The target is a HEPN domain-containing protein, or possibly one domain of it, from the cyanobacterial order Nostocales.

Target sequence: MAIPFTDREMEKAWSQNLCAYKNSQETSRTNAHRLLLFYAVECGLKAILMKRKGHKRSDSCTDISECQHNINKLLDCLGAGGSLNLPEIFISEVFDTRNNKEERKLNSGQINQMWRYGGKVISIVTQKQKASDEDIENKLLAISKWIMGEIERL

Starting design, a 67-residue minibinder: MELSREELIALIRKRYDEENPDPVSDEEFLKVAENVMVVIDDYLDGDITVERFVRLAVYLLRLQLGN

Predicted starting complex, target first:
């Protein structure tokens, strides 16, 4: 059972995480720093969703419980268009129990786990195009700009 | 001529106080205002009217100062 949060609490969380992210030193960008942006985006998308649907509590909004941390699902629910979607990615390989290399593929709902536990982006799944954590961060920044515009229109 | 940073903060403070009568210290207000202004500046990317900037700043300040 998910803990209920209000639309105002989601907005406050969006604003606070975004400010914390923007006020960090650019030259010391870490996964913990990038998590601030991820959480700002997640909270902002949820706040917009709740306000559009007229829900004051997150447990009253079934789209919130269905989307969880999946940024692309949240964007789809909001009709933001596919151009903002995060790509599926590969992160650094590990060894399985038989000492063979194992590829790790992540979707948009697993970016927070990656940065929480020290994962590192190596490529986008499509054609294994080389990519970095910074490339994913930049895509989250594009979503962040979209969120600000949507908040202005509410 | 454009408003100075000080003039912009003073305008934001004036409009915030008009909408939010509860007292906020100058120290607390300025600390949050500086954070909010960085966020808005990056968002607007130089496409700024003073009215739009102030409206958005007051909105974000209300969220962060707990009103």
């Amino acid at each position: 059972m998910a803990i209920p949060f209000t639309d105002r609490e989601m907005e406050k969380a969006w604003s606070q995480n975004l400010c914390a992210y923007k006020n960090s030193q650019e030259t010391s960008r870490t996964n913990a720093h990038r998590l601030l942006l991820f959480y700002a985006v997640e909270c902002g998308l949820k706040a917009i969703l709740m306000k559009r649907k007229g829900h004051k509590r997150s447990d009253s909004c079934t789209d919130i419980s269905e989307c969880q941390h999946n940024i692309n699902k949240l964007l789809d629910c909001l009709g933001a268009g596919g151009s903002l979607n995060l790509p599926e990615i590969f992160i650094s390989e590990v060894f399985d129990t038989r000492n063979n290399k194992e590829e790790r593929k992540l979707n948009s709902g697993q970016i927070n786990q990656m940065w929480r536990y020290g994962g590192k982006v190596i490529s986008i799944v499509t054609q294994k195009q080389k990519a970095s954590d910074e490339d994913i961060e930049n895509k989250l920044l594009a979503i962040s700009k979209w969120i600000m515009g949507e908040i202005e229109r509410l | 001529m454009e408003l100075s940073r000080e003039e912009l903060i003073a305008l934001i403070r004036k409009r915030y106080d008009e909408e939010n009568p509860d007292p906020v210290s100058d120290e607390e207000f300025l600390k949050v205002a500086e954070n909010v202004m960085v966020v808005i500046d990056d968002y607007l990317d130089g496409d700024i009217t003073v009215e739009r900037f102030v409206r958005l700043a007051v909105y974000l300040l209300r969220l962060q100062l707990g009103n």

The site is mostly helical and joins two stretches of the target, Arg8 to Asn23 and Lys145 to Leu154. It mixes nonpolar residues, such as Trp14, Leu18 and Met148, with polar ones, such as Glu11, Ser15 and Glu152. The binder meets it with helices 2 and 3.

Each round edits the incumbent, the best design so far. All structures and binding outcomes here come from computation, and none has been measured.

## Round 1: Asp45Gly

The binder's Asp45 sits in a loop and only grazes target Lys145. Should you expect Asp45Gly to boost binding?

Yes, a boost is predicted, and the edit is kept. Gly45 makes no lasting target contact, so the contacts do not explain the gain. Glycine may simply suit the turn between the helices.

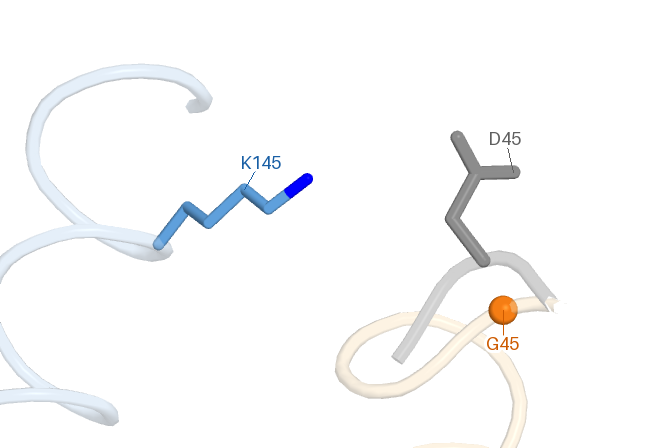
Asp45Gly beside target Lys145, with the old side chain in gray, the new one in orange and the target's residues in blue. Throughout, dashed lines are the polar contacts of just the one model drawn; a bond that most other predictions lack is treated as absent in the text.

## Round 2: Asp42Asn and Tyr43Leu

On binder helix 2, Asp42 forms a salt bridge with target Lys22. Tyr43 rests against target Lys145, Met148 and Gly149 and hydrogen-bonds to Glu152. Do Asp42Asn and Tyr43Leu together impair binding?

Yes, predicted binding is impaired, and the incumbent stays. Asn42 touches Lys22 without the salt bridge, while Leu43 reaches only target Ser144. Either loss could be responsible.

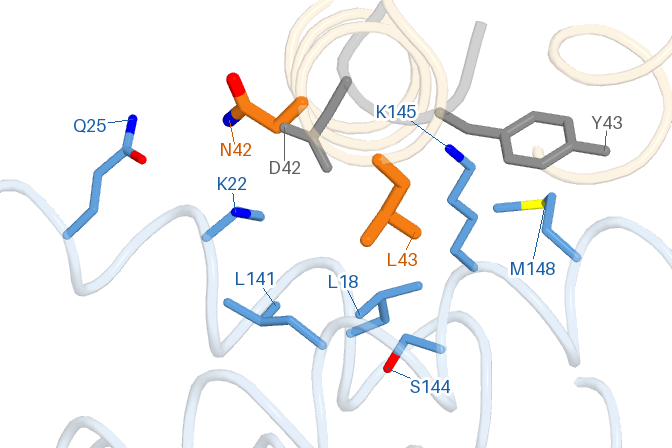
Asp42Asn and Tyr43Leu with nearby target residues, including Lys22, Ser144, Lys145 and Met148.

## Round 3: Gln64Tyr

Gln64, near the end of binder helix 3, leans on target Gln16. If the Gln64Tyr variant were built, would it beat the incumbent?

Probably not; it is predicted to fall far short and is dropped. Tyrosine touches target Gln16 and Cys19, so the added contact brings no benefit. The ring may fit this largely polar spot poorly.

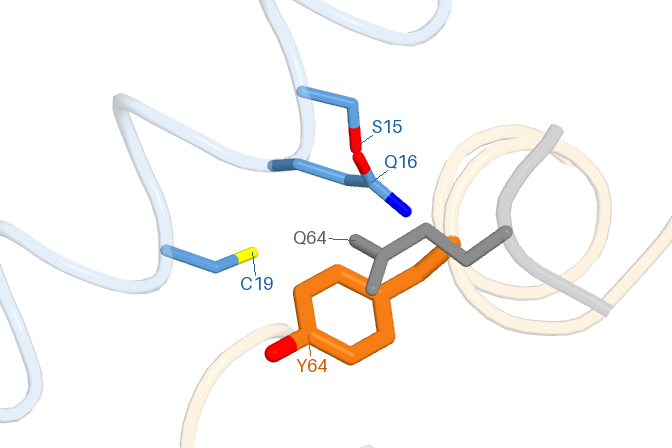
Gln64Tyr near target Ser15, Gln16 and Cys19.

## Round 4: Arg52Tyr

Arg52, on binder helix 3, forms a salt bridge with target Glu152. Should you expect Arg52Tyr to strengthen binding?

No, expect a steep decline, which leaves the incumbent in place. The variant cannot be placed reliably on the target. Neutral tyrosine cannot replace the charge pairing, which may help anchor the helix.

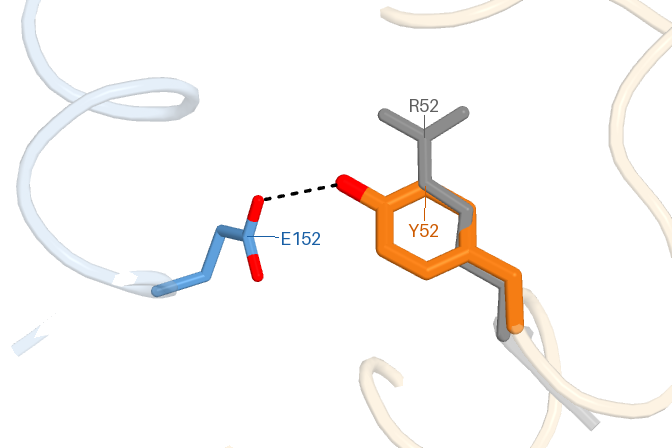
Arg52Tyr beside target Glu152.

## Round 5: Asn35Lys and Leu60Asn

On binder helix 2, Asn35 touches target Cys19 and Asn23, with a backbone hydrogen bond to the latter. On helix 3, Leu60 lies against target Trp14. Do Asn35Lys and Leu60Asn impair binding?

No, they improve predicted binding, and both carry forward. Lys35 keeps the old contacts. Asn60 still meets Trp14 and adds a hydrogen bond to target Ser15, which binder Gln64 now also rests against. Better pairing with Ser15 is a plausible reason, though neither edit is tested alone.

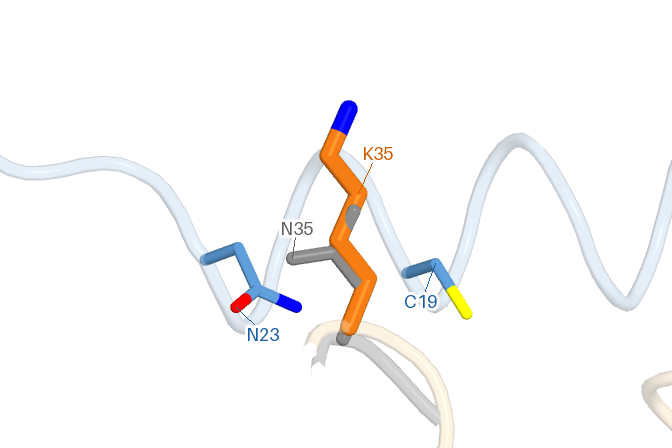
Asn35Lys near target Cys19 and Asn23.

## Round 6: Gln64Glu and Gly66Asn

Binder Gln64 now hydrogen-bonds to target Ser15 and touches Gln16, while the loop residue Gly66 just brushes target Arg8. Would a variant with Gln64Glu and Gly66Asn outdo the incumbent?

Probably not; modelled binding is far weaker, and both edits are discarded. No dependable bound arrangement emerges. Glutamate's side chain cannot donate a hydrogen bond as glutamine's can, and asparagine may restrict the loop, so either could contribute.

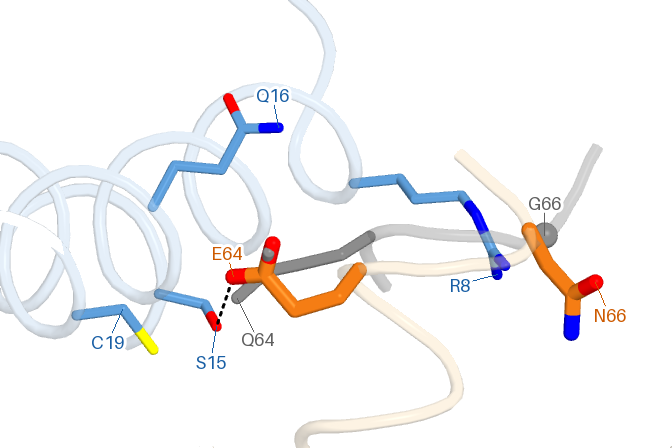
Gln64Glu and Gly66Asn with target Arg8, Ser15, Gln16 and Cys19.

## Round 7: Leu56Ala and Tyr59Glu

On binder helix 3, Leu56 contacts target Glu152, while Tyr59 hydrogen-bonds to target Glu11 and lies against Ile151. Should you expect a boost from Leu56Ala with Tyr59Glu?

No, a large decline is predicted, and the incumbent holds. Ala56 loses steady contact with the target, and Glu59 puts a negative charge near Glu11. Lost packing and repulsion are both likely costs, but their shares cannot be separated.

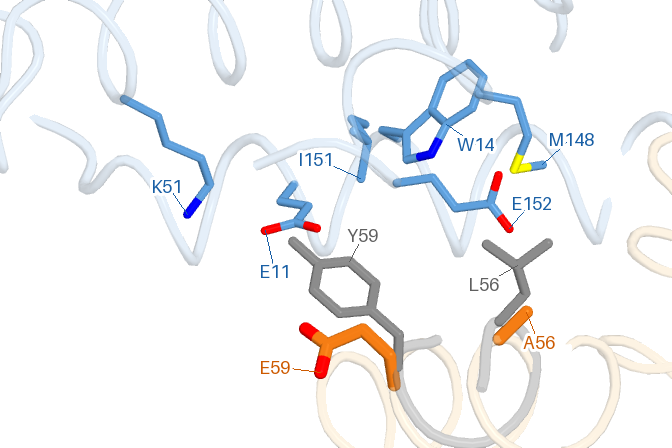
Leu56Ala and Tyr59Glu with target residues including Glu11, Trp14, Ile151 and Glu152.

## Round 8: Gln64Tyr

Gln64Tyr is now tried on a binder whose Gln64 and Asn60 both hydrogen-bond to target Ser15. Does it impair binding in this setting?

Yes, predicted binding suffers badly, and glutamine stays. The variant's position on the target is uncertain. A rigid ring probably cannot reproduce the amide's bond to Ser15.

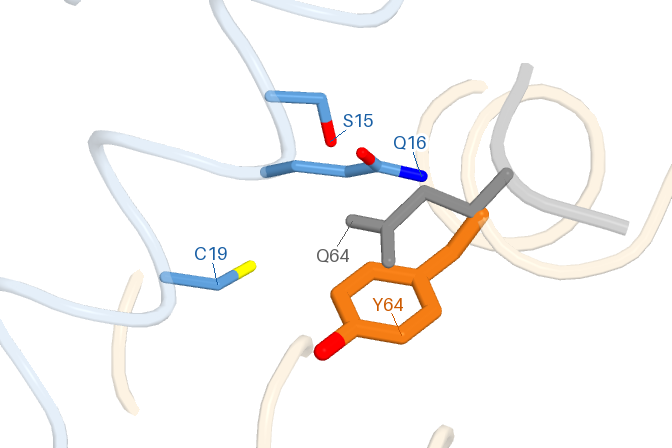
Gln64Tyr alongside target Ser15, Gln16 and Cys19.

## Round 9: Phe53Tyr

Phe53, on binder helix 3, has no consistent contact with the target. Assuming Phe53Tyr were built, would it beat the incumbent?

Probably not; the two are predicted to be about even, so the incumbent remains. Tyr53 also stays off the interface, which likely explains why its added hydroxyl matters little.

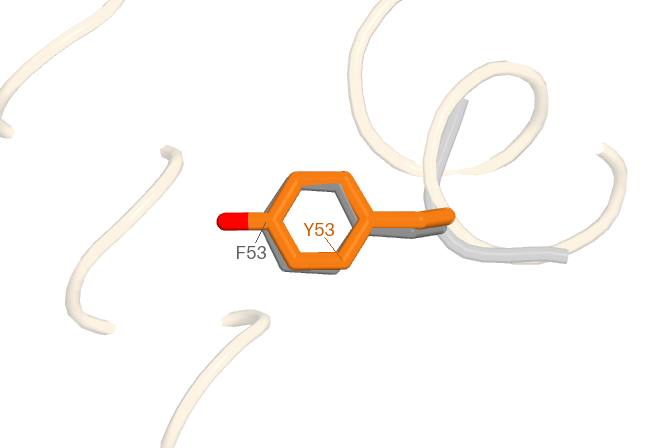
Phe53Tyr, with no target residue close enough to draw.

## Round 10: Gln64Phe

Binder Gln64 sits against target Ser15 and Gln16, hydrogen-bonding to the serine. Should you expect Gln64Phe to boost binding?

No, expect a sharp drop; the edit is set aside. Modelling yields no trustworthy complex. Phenylalanine is bulky and has no polar group to offer Ser15, and both features may count against it.

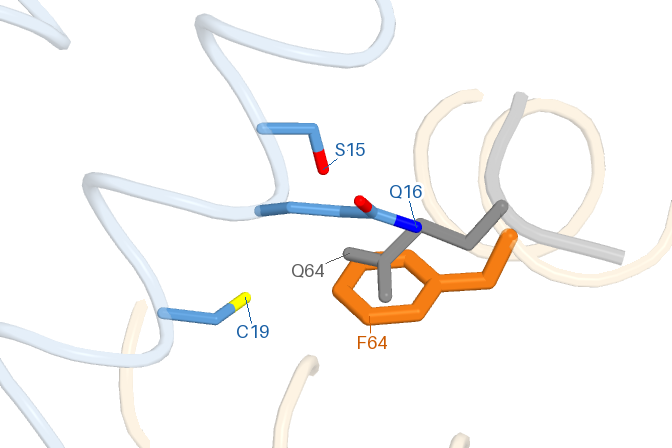
Gln64Phe near target Ser15, Gln16 and Cys19.

## Round 11: Leu63Ala

Leu63, on binder helix 3, rests on target Glu11 and Trp14. Does Leu63Ala impair binding?

No, predicted binding improves, and this variant becomes the incumbent. Ala63 touches only Glu11, but binder Tyr59 now reaches target Trp14 and Leu154, and binder Ile40 meets target Met148. Removing bulk may let the neighboring surfaces settle closer together.

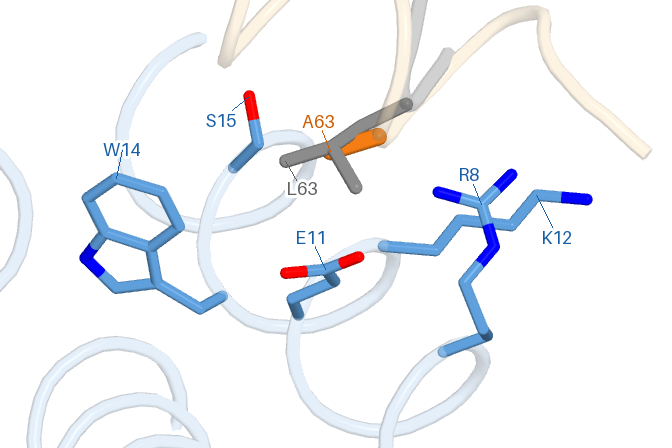
Leu63Ala with target Arg8, Glu11, Lys12, Trp14 and Ser15.

## Round 12: Val38Thr and Gln64Tyr

Val38, on binder helix 2, touches target Asn23. Binder Gln64 now hydrogen-bonds to both the backbone and side chain of target Ser15. Would Val38Thr with Gln64Tyr bind better than the incumbent?

Probably not; the pair is predicted to fall short and is not kept. Thr38 still touches Asn23. Tyr64 lies across target Ser15, Gln16 and Cys19 and gains a backbone hydrogen bond with Gln16, but loses the Ser15 bonds. Earlier rounds make tyrosine the likelier cause, although Val38Thr is never tested alone.

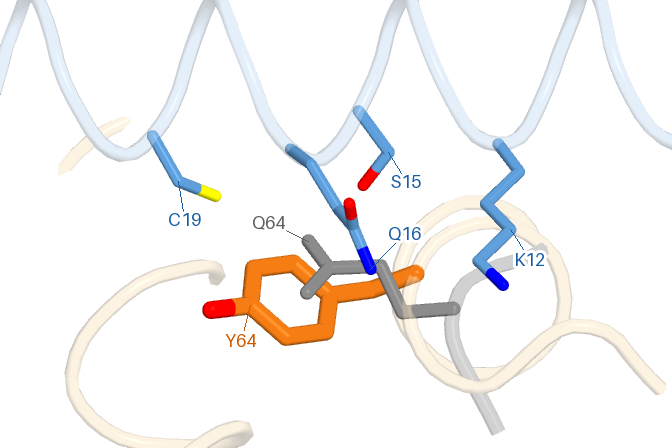
Gln64Tyr near target Lys12, Ser15, Gln16 and Cys19.

## Round 13: Tyr59Pro

Binder Tyr59 hydrogen-bonds to target Glu11 and nestles against Trp14, Ile151 and Leu154. Should you expect Tyr59Pro to help?

No, a large loss of binding is predicted, so tyrosine stays. Pro59 holds none of those contacts. Proline also lacks a backbone amide hydrogen and may distort helix 3.

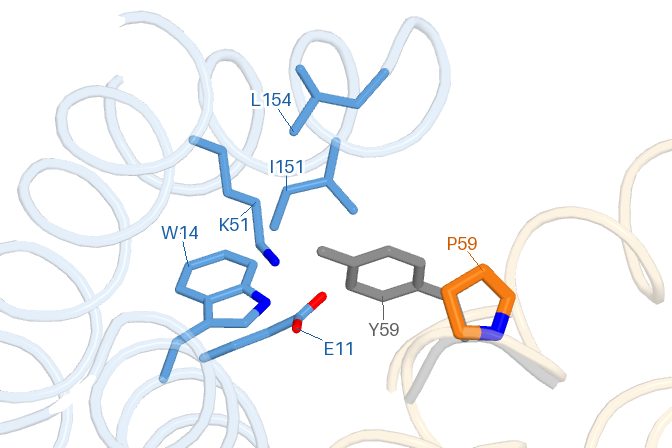
Tyr59Pro with target Glu11, Trp14, Lys51, Ile151 and Leu154.

## Round 14: Gln64Met

Gln64Met replaces the binder amide bonded to target Ser15 with a flexible side chain of similar size. Does it impair binding?

Yes, modelled binding is greatly impaired, and the incumbent stands. Met64 touches target Ser15, Gln16 and Cys19 without hydrogen-bonding to them. Because size changes little, this suggests that the amide's chemistry matters.

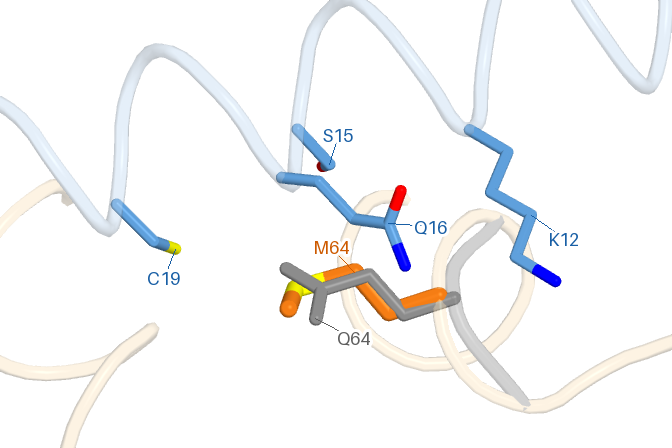
Gln64Met beside target Lys12, Ser15, Gln16 and Cys19.

## Round 15: Arg52Leu and Ala63Phe

Binder Arg52 pairs with target Glu152, and binder Ala63 touches target Glu11. If a variant with Arg52Leu and Ala63Phe were built, would it beat the incumbent?

Probably not; it is predicted to trail far behind, and neither edit is kept. How it would sit on the target is unclear. Leucine cannot form the salt bridge, and phenylalanine adds bulk where trimming helps, so both may hurt.

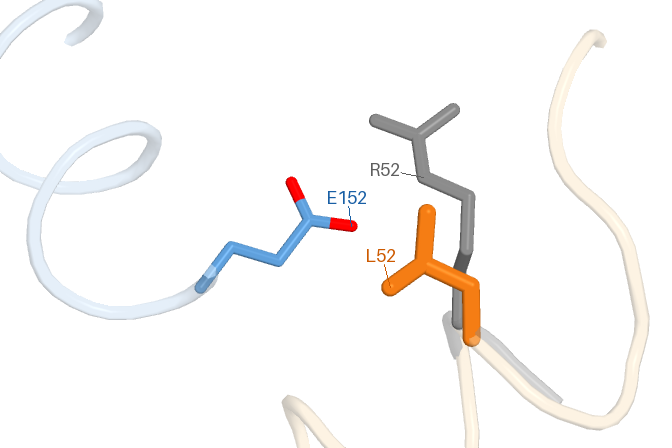
Arg52Leu near target Glu152, with the variant laid onto the earlier design's pose.

## Round 16: Gln64Arg

Gln64Arg puts a long, charged hydrogen-bond donor where the binder meets target Ser15 and Gln16. Should you expect stronger binding?

No, expect a large decline; glutamine is retained. Arg64 touches target Ser15, Gln16 and Cys19 but makes neither Ser15 bond. A donor apparently also needs suitable reach and geometry.

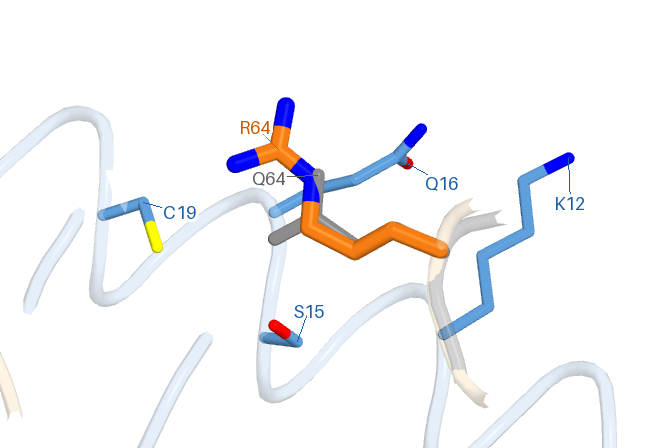
Gln64Arg with target Lys12, Ser15, Gln16 and Cys19.

## Round 17: Leu56Lys

Binder Leu56 lies against target Met148 and Glu152. Does Leu56Lys impair binding?

Yes, predicted binding is much weaker, and the edit is dropped. Lys56 forms a salt bridge with Glu152, but binder Tyr43 loses its hydrogen bond to that residue, and binder positions 40 and 56 lose touch with Met148. The new charge pair seems not to repay the disruption.

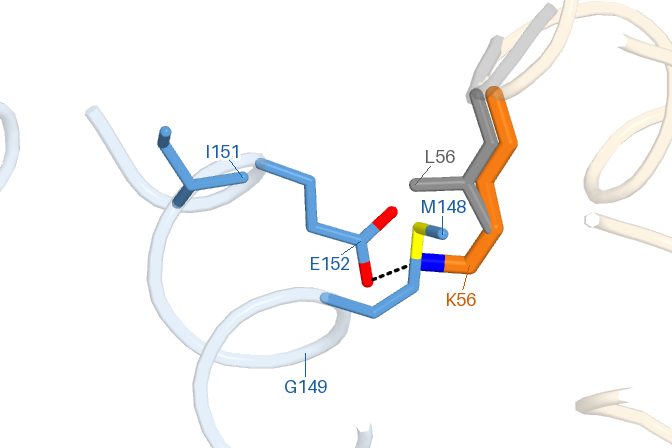
Leu56Lys near target Met148, Gly149, Ile151 and Glu152.

## What this target wants

The best design overall carries Asn35Lys, Asp45Gly, Leu60Asn and Leu63Ala, and is predicted to bind far better than the start.

Final sequence: MELSREELIALIRKRYDEENPDPVSDEEFLKVAEKVMVVIDDYLGGDITVERFVRLAVYNLRAQLGN

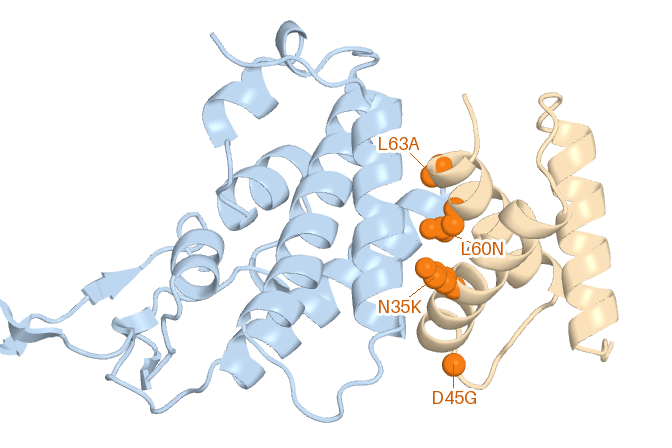
The whole final complex, with the target pale blue, the binder pale orange and the side chains that differ from the start as orange spheres.

On binder helix 3, the predictions favor glutamine at 64 for its hydrogen bonds to target Ser15, a small residue at 63, and tyrosine at 59 to span target Glu11 and the nonpolar surface beside it. They also favor leucine at 56 against target Met148 and arginine at 52 opposite target Glu152. Binder Asn60 and Lys35 are supported only as a pair.

On helix 2, the favored design keeps Asp42 paired with target Lys22 and Tyr43 bonded to target Glu152, with glycine in the following loop. Binder Val39 and Arg55 add packing and a salt bridge, though neither is varied.

The predictions argue against aromatic, nonpolar or charged replacements for the binder's Gln64, proline at 59, lysine at 56 and loss of the positive charge at 52. Across this site, they favor preserving well-placed hydrogen bonds and close packing over adding a contact at their expense.